Editing a nanobody against a DRBM domain-containing protein

The starting design is a 119-residue nanobody that lies across the strands and loops of its target, a DRBM domain-containing protein from sordariomyceta.

Target sequence: MPSSSSSSSHHHHHHHSHQTTSSSWQQKLEEVCREYEYSAPEYQLVSDRRGGRTAWSSIVVVFNTTIQARYWYDGKNLNNAREDAAEAALNWLQQKYGYGSGY

Starting nanobody: EVQLVESGGGLVQPGGSLTLSCAASGSTSGINYMAWYRQAPGKKRELVAGISRGGGTFYMDSVKGRFTISRDNAKNSVYLQMNSLRAEDTAVYYCAAFVQEGVILAAYWGQGTLVTVSS

Computed backbone of the complex, before any changes:
Amino acid sequence: MPSSSSSSSHHHHHHHSHQTTSSSWQQKLEEVCREYEYSAPEYQLVSDRRGGRTAWSSIVVVFNTTIQARYWYDGKNLNNAREDAAEAALNWLQQKYGYGSGY
Amino acid sequence: EVQLVESGGGLVQPGGSLTLSCAASGSTSGINYMAWYRQAPGKKRELVAGISRGGGTFYMDSVKGRFTISRDNAKNSVYLQMNSLRAEDTAVYYCAAFVQEGVILAAYWGQGTLVTVSS
């Protein structure tokens, strides 16, 4: 039975996660949050329009703490901004709580 | 509508210390988060440390234990205390403020302050 996207956005389906998103830092962060019974990570994009072309970064909120991506990306690579934030959050959880050992 | 002015950069020997300051003015009540970034020649601008309105802090691994970010709410200012400086810390340091605009945040930047760590 296909599960459509939760993205429900309307689509989860099936198989949704086919594509690129599932093996990523975002997926790993979600798994850690679920393992420790915290809310799912919540991402928010940050825009910088000074320079004639918009650049993007992201934050992610985990454990009621805001974690920032290291770098800025162009608009074709918004998911990379979220990946950067997720990696940073995993490192933070490891350093502060020891979670996600081996990262 | 937010203006940021950095100060405190300079030339320092390895192992030395500097304090950077960033004063915010304008519509400062909307600032959600403030951060320091740096950019070395030939490199991308990268995060150094950030601080939320409530005081929670975040540091990149390369500076953790050596740098401390803090804020003074009465002066609308954030500071970066940099200790045990190394040559690889040489960069232009930029203050950033993130202001909520709908479903996203907008970044505002200062003009930067140069830190050079050299014998």

Numbering is sequential along each chain, not by an antibody scheme, and residues belong to the binder unless marked as the target's. In CDR3, the backbones of L105 and A107 pair with the target strand at L45 and S47. Framework residues cover target R70, Y71 and W72, while CDR1 and CDR2 meet the target strand from T66 to Q68. All structures and binding effects here are computed estimates that experiments would have to confirm.

1. The starting design is the current lead. In CDR3, Q100 hydrogen-bonds to target Q44, and L105 rests against target Q44, V46 and I59. Would you expect Q100W/L105V to destabilise the complex? Result: Yes, it is likely to be greatly destabilised. No reliable pose emerges, and neither edit can be blamed alone.

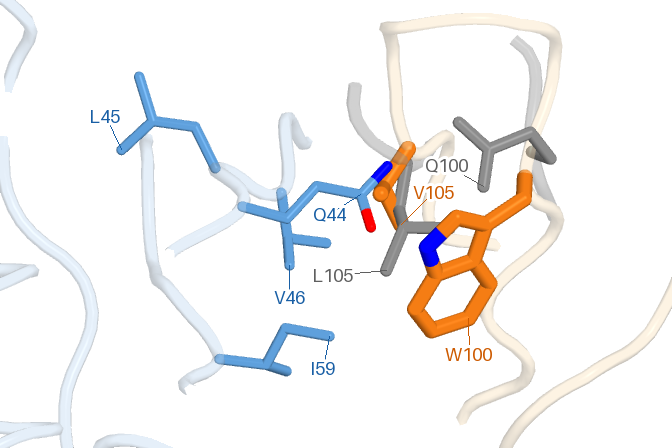
Q100W/L105V is laid onto the earlier pose near target Q44, L45, V46 and I59, with old side chains gray, new ones orange and target residues blue. Only one of the repeated predictions is pictured each time, with dashes for its possible hydrogen bonds; the text follows the consensus of the predictions, so the two can differ.

2. F58 in CDR2 touches target I67 and W92, while Q100 bonds to target Q44. Is F58K/Q100S expected to enhance or reduce affinity? Result: It is expected to reduce it sharply. The binder cannot be placed with confidence. A charge on a hydrophobic patch may be costly, though the shorter serine could also contribute.

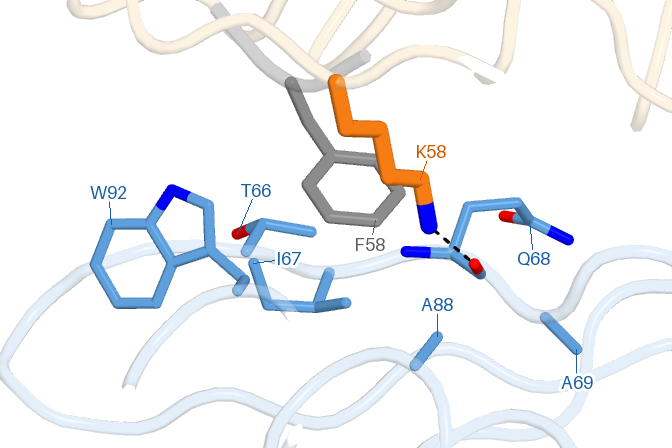
F58K is shown with target I67, Q68, A88 and W92.

3. M34 in CDR1 has no steady target contact, whereas L105 lies against target Q44, V46 and I59. How does M34S/L105V look for binding? Result: Poor; predicted binding deteriorates. The pose is again uncertain. Serine might weaken the nanobody's core, or the short, branched valine might fit badly.

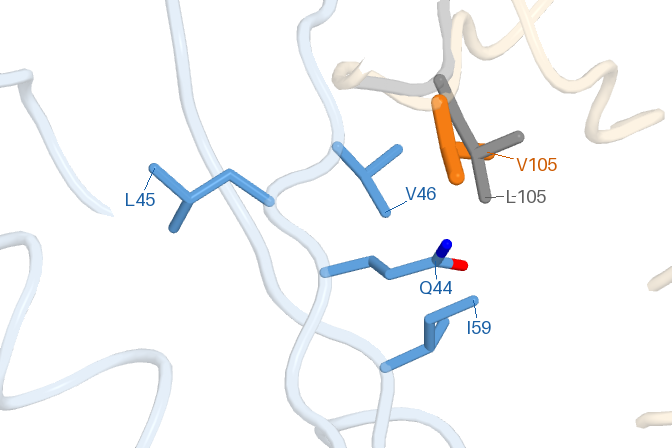
L105V is shown beside target Q44, L45, V46 and I59.

4. In CDR3, V103 makes a backbone hydrogen bond to target Q44, and A106 only grazes target V46 and S47. True or false: V103T/A106E would boost predicted affinity. Result: True, computed affinity rises, and this variant becomes the current lead. E106 forms a salt bridge with target R49 and a hydrogen bond to target S47. T103 hardly reaches target Q44, and some framework contacts with target R70 and Y71 lapse. The charge pairing plausibly explains the gain, but neither edit is tested alone.

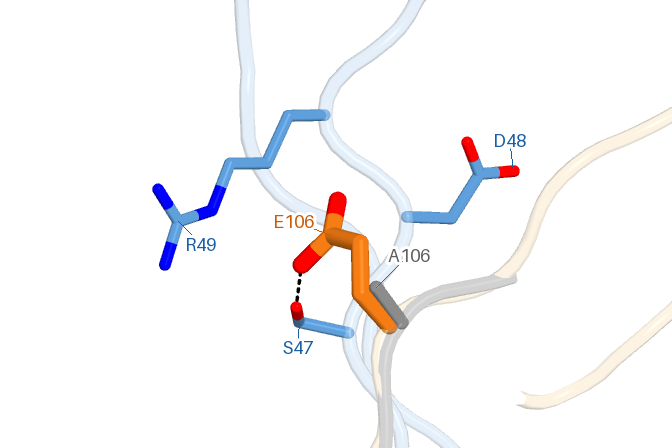
A106E is shown with target S47, D48 and R49.

5. In CDR3, F98 nestles against target V46, I59 and W72, while G102 makes no lasting contact. Rank F98I/G102T against the current lead: which is predicted to bind more strongly? Result: The current lead is predicted to be stronger. I98 keeps only target V46, and T102 stays unengaged. The lapsed framework contacts return, but lost aromatic packing may outweigh them.

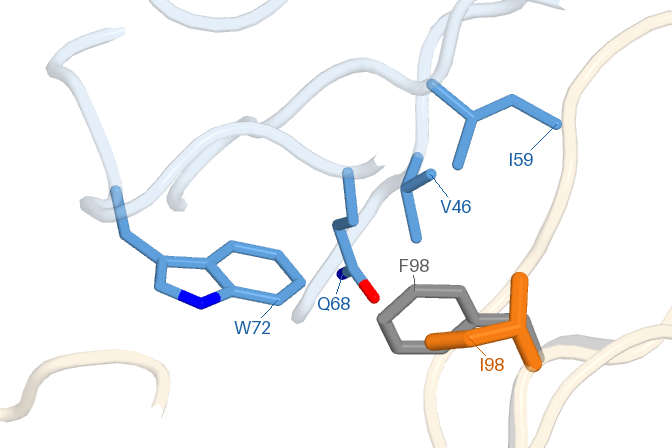
F98I is shown among target V46, I59, Q68 and W72.

6. F98Q puts a polar amide in place of the ring touching target V46, I59 and W72. Would you expect it to destabilise the complex? Result: Yes, the complex is likely destabilised. Q98 retains target V46 and hydrogen-bonds to target Q68, which apparently cannot repay the packing lost on target I59 and W72.

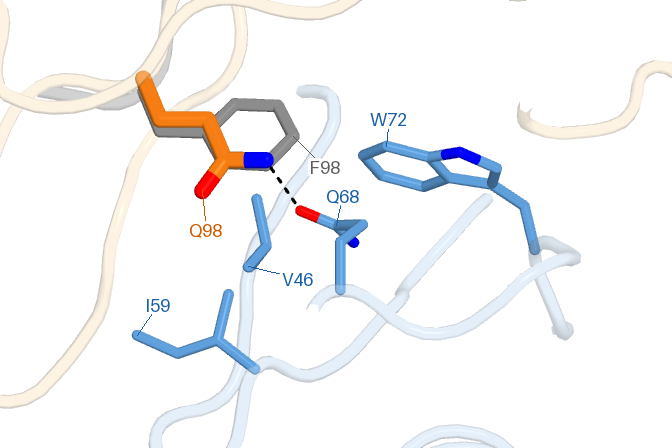
F98Q is shown among target V46, I59, Q68 and W72.

7. Y33 in CDR1 lies on target T66 and Q68, hydrogen-bonding to the latter. Is Y33T expected to enhance or reduce affinity? Result: It is expected to enhance it, and the edit joins the current lead. T33 still touches target Q68, while L47 regains its backbone bond with target R70 and E46 again meets target Y71. A smaller residue may let the framework settle, although those contacts also return in variants 5 and 6 and cannot be the whole explanation.

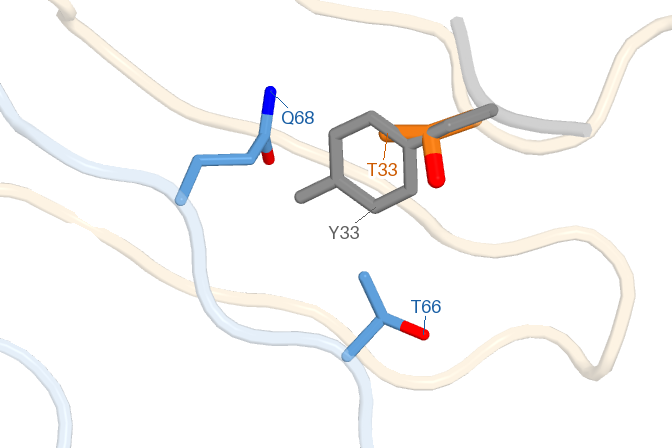
Y33T is shown beside target T66 and Q68.

8. F98 now contacts target V46, I59, Q68 and W72. How does F98M look for binding? Result: Poor; modelled binding weakens. M98 reaches target V46 and W72 but misses target I59 and Q68, suggesting that a flexible hydrophobic chain cannot replace the broad ring.

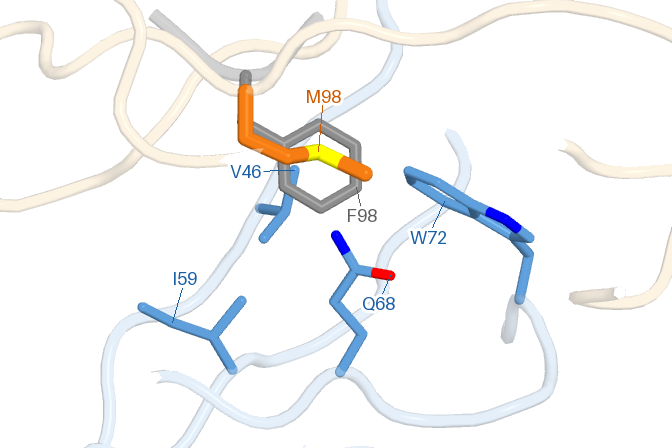
F98M is shown among target V46, I59, Q68 and W72.

9. The side chain of L105 meets target Q44, V46 and I59. True or false: L105Q would boost predicted affinity. Result: False; computed affinity stays about level, and leucine is kept. Q105 preserves the backbone pairing and the packing against target Q44 and V46. Its new hydrogen bond to target Q44 may offset losing target I59.

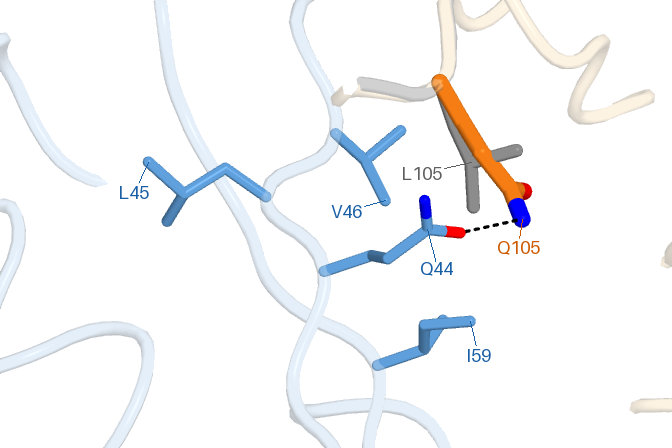
L105Q is shown beside target Q44, L45, V46 and I59.

10. L105G removes the side chain that covers target Q44, V46 and I59. Which should bind more strongly, this variant or the current lead? Result: The current lead, by a wide predicted margin. The backbone bonds survive, but the side-chain packing vanishes and I104 loses target L45. Glycine's flexibility probably also makes the strand pairing costlier.

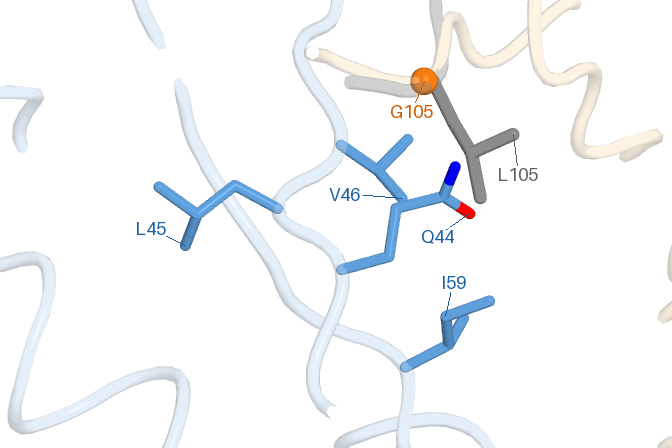
L105G is shown beside target Q44, L45, V46 and I59.

11. G50 in CDR2 only brushes target Q68. Would you expect G50Q to destabilise the complex? Result: Yes, severe destabilisation is predicted. Q50 contacts target Q68 and hydrogen-bonds to the backbone of target T66, but T33 loses target Q68 and F98 loses target I59. The added bulk may crowd its neighbours out of position.

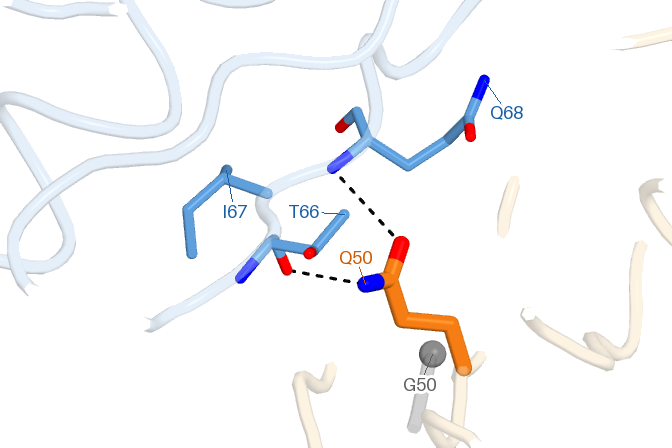
G50Q is shown with target T66, I67 and Q68.

12. L105A leaves a methyl group where leucine touches target Q44, V46 and I59. Is it expected to enhance or reduce affinity? Result: It is expected to reduce it. A105 keeps the backbone pairing but packs only against target V46. That remnant may help explain why the penalty is milder than with glycine.

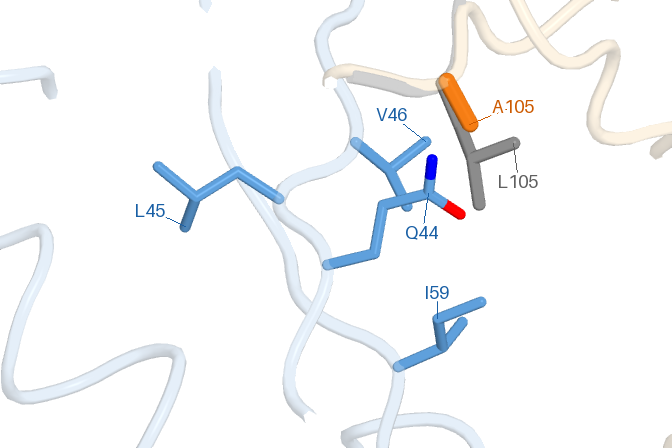
L105A is shown beside target Q44, L45, V46 and I59.

13. F58 sits against target I67 and the target helix at A88 and W92. How does F58M look for binding? Result: Unremarkable, with predicted binding about unchanged, so phenylalanine stays. M58 holds target I67 and trades the helix contacts for target Q68, suggesting that a ring is optional here.

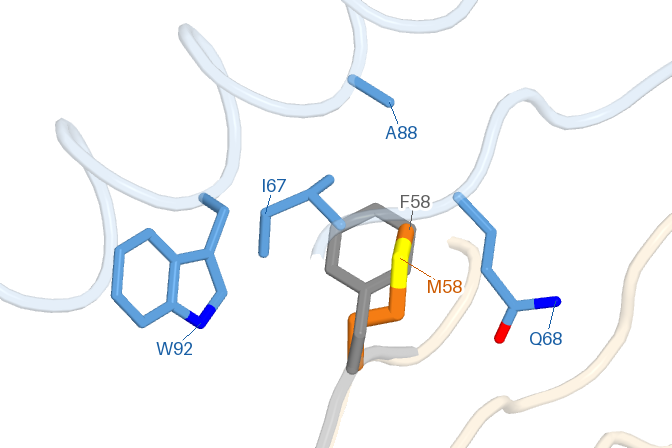
F58M is shown with target I67, Q68, A88 and W92.

14. N32 in CDR1 skims target I59 and T66, while L105 rests on target Q44, V46 and I59. True or false: N32L/L105F would boost predicted affinity. Result: False; computed affinity falls. L32 remains marginal and F105 keeps leucine's partners, but Q100 loses its hydrogen bond to target Q44. The larger ring may disturb that bond, though N32L could share the blame.

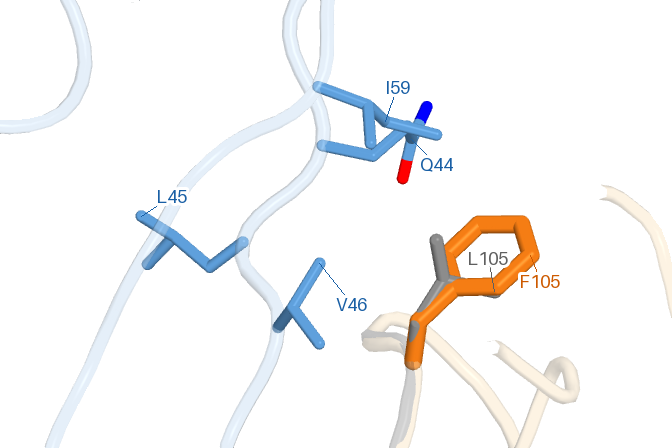
L105F is shown beside target Q44, L45, V46 and I59.

15. F98I, this time alone, replaces the ring contacting target V46, I59, Q68 and W72. Rank it against the current lead: which should bind more strongly? Result: The current lead is modelled as stronger. I98 keeps target V46 and Q68, while Y37 and E46 gain hydrogen bonds to the target. These seemingly fail to compensate for lost packing, notably on target I59 and W72.

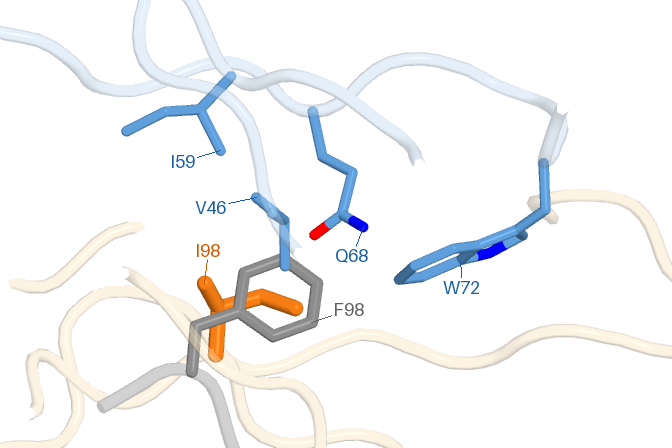
F98I is shown among target V46, I59, Q68 and W72.

16. A35 in CDR1 scarcely reaches target Q68. Would you expect A35N to destabilise the complex? Result: No, the complex is likely stabilised, and the edit joins the current lead. N35 hydrogen-bonds to target Q68, which T33 and F98 no longer lean on, and T33 now meets target T66. A short amide seems to give this glutamine a polar partner without crowding it.

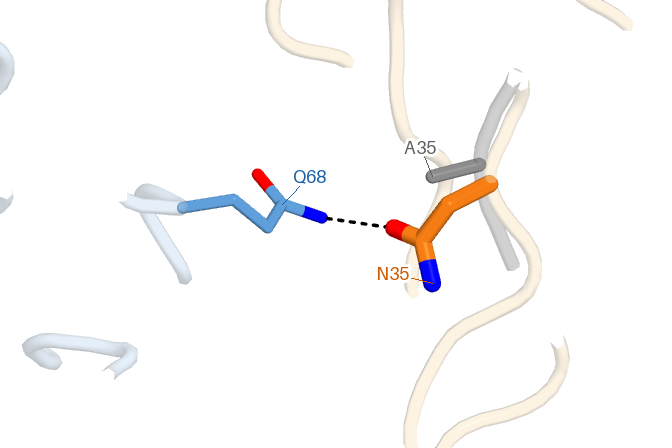
A35N is shown beside target Q68.

The best design overall carries Y33T/A35N/V103T/A106E. It has a confidently modelled interface and is predicted to bind far better than the start.

Final nanobody: EVQLVESGGGLVQPGGSLTLSCAASGSTSGINTMNWYRQAPGKKRELVAGISRGGGTFYMDSVKGRFTISRDNAKNSVYLQMNSLRAEDTAVYYCAAFVQEGTILEAYWGQGTLVTVSS

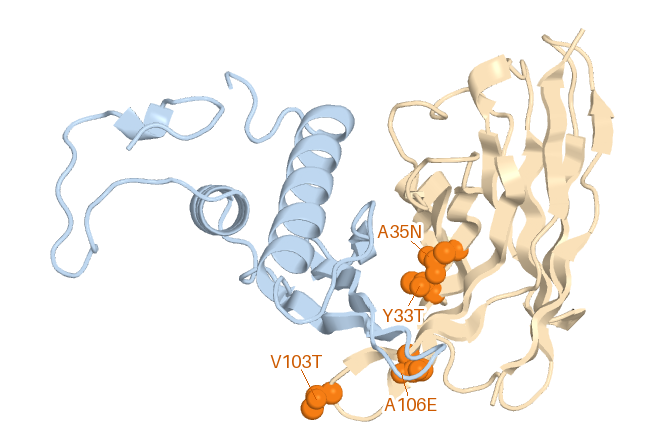
The final complex shows the target in pale blue and the binder in pale orange, with side chains that differ from the start as orange spheres.

The predictions favor a binder whose CDR3 backbone pairs with target L45 and S47 while its framework covers the target loop from R70 to W72. Position 98 does best with phenylalanine spanning target V46, I59 and W72; isoleucine, methionine and glutamine all fall short. Position 105 suits a medium-length side chain, leucine or glutamine, that reaches target Q44 and V46. Position 58 accepts a hydrophobic phenylalanine or methionine against target I67.

Around target Q68, the predictions favor compact polar residues, threonine at 33 and asparagine at 35, with glycine left at 50. They also favor glutamate at 106 facing target R49, together with threonine at 103. They argue against glutamine's bulk at 50 and against glycine or alanine at 105. Valine or phenylalanine at 105 and lysine at 58 also look unfavorable, though each appears only alongside another edit.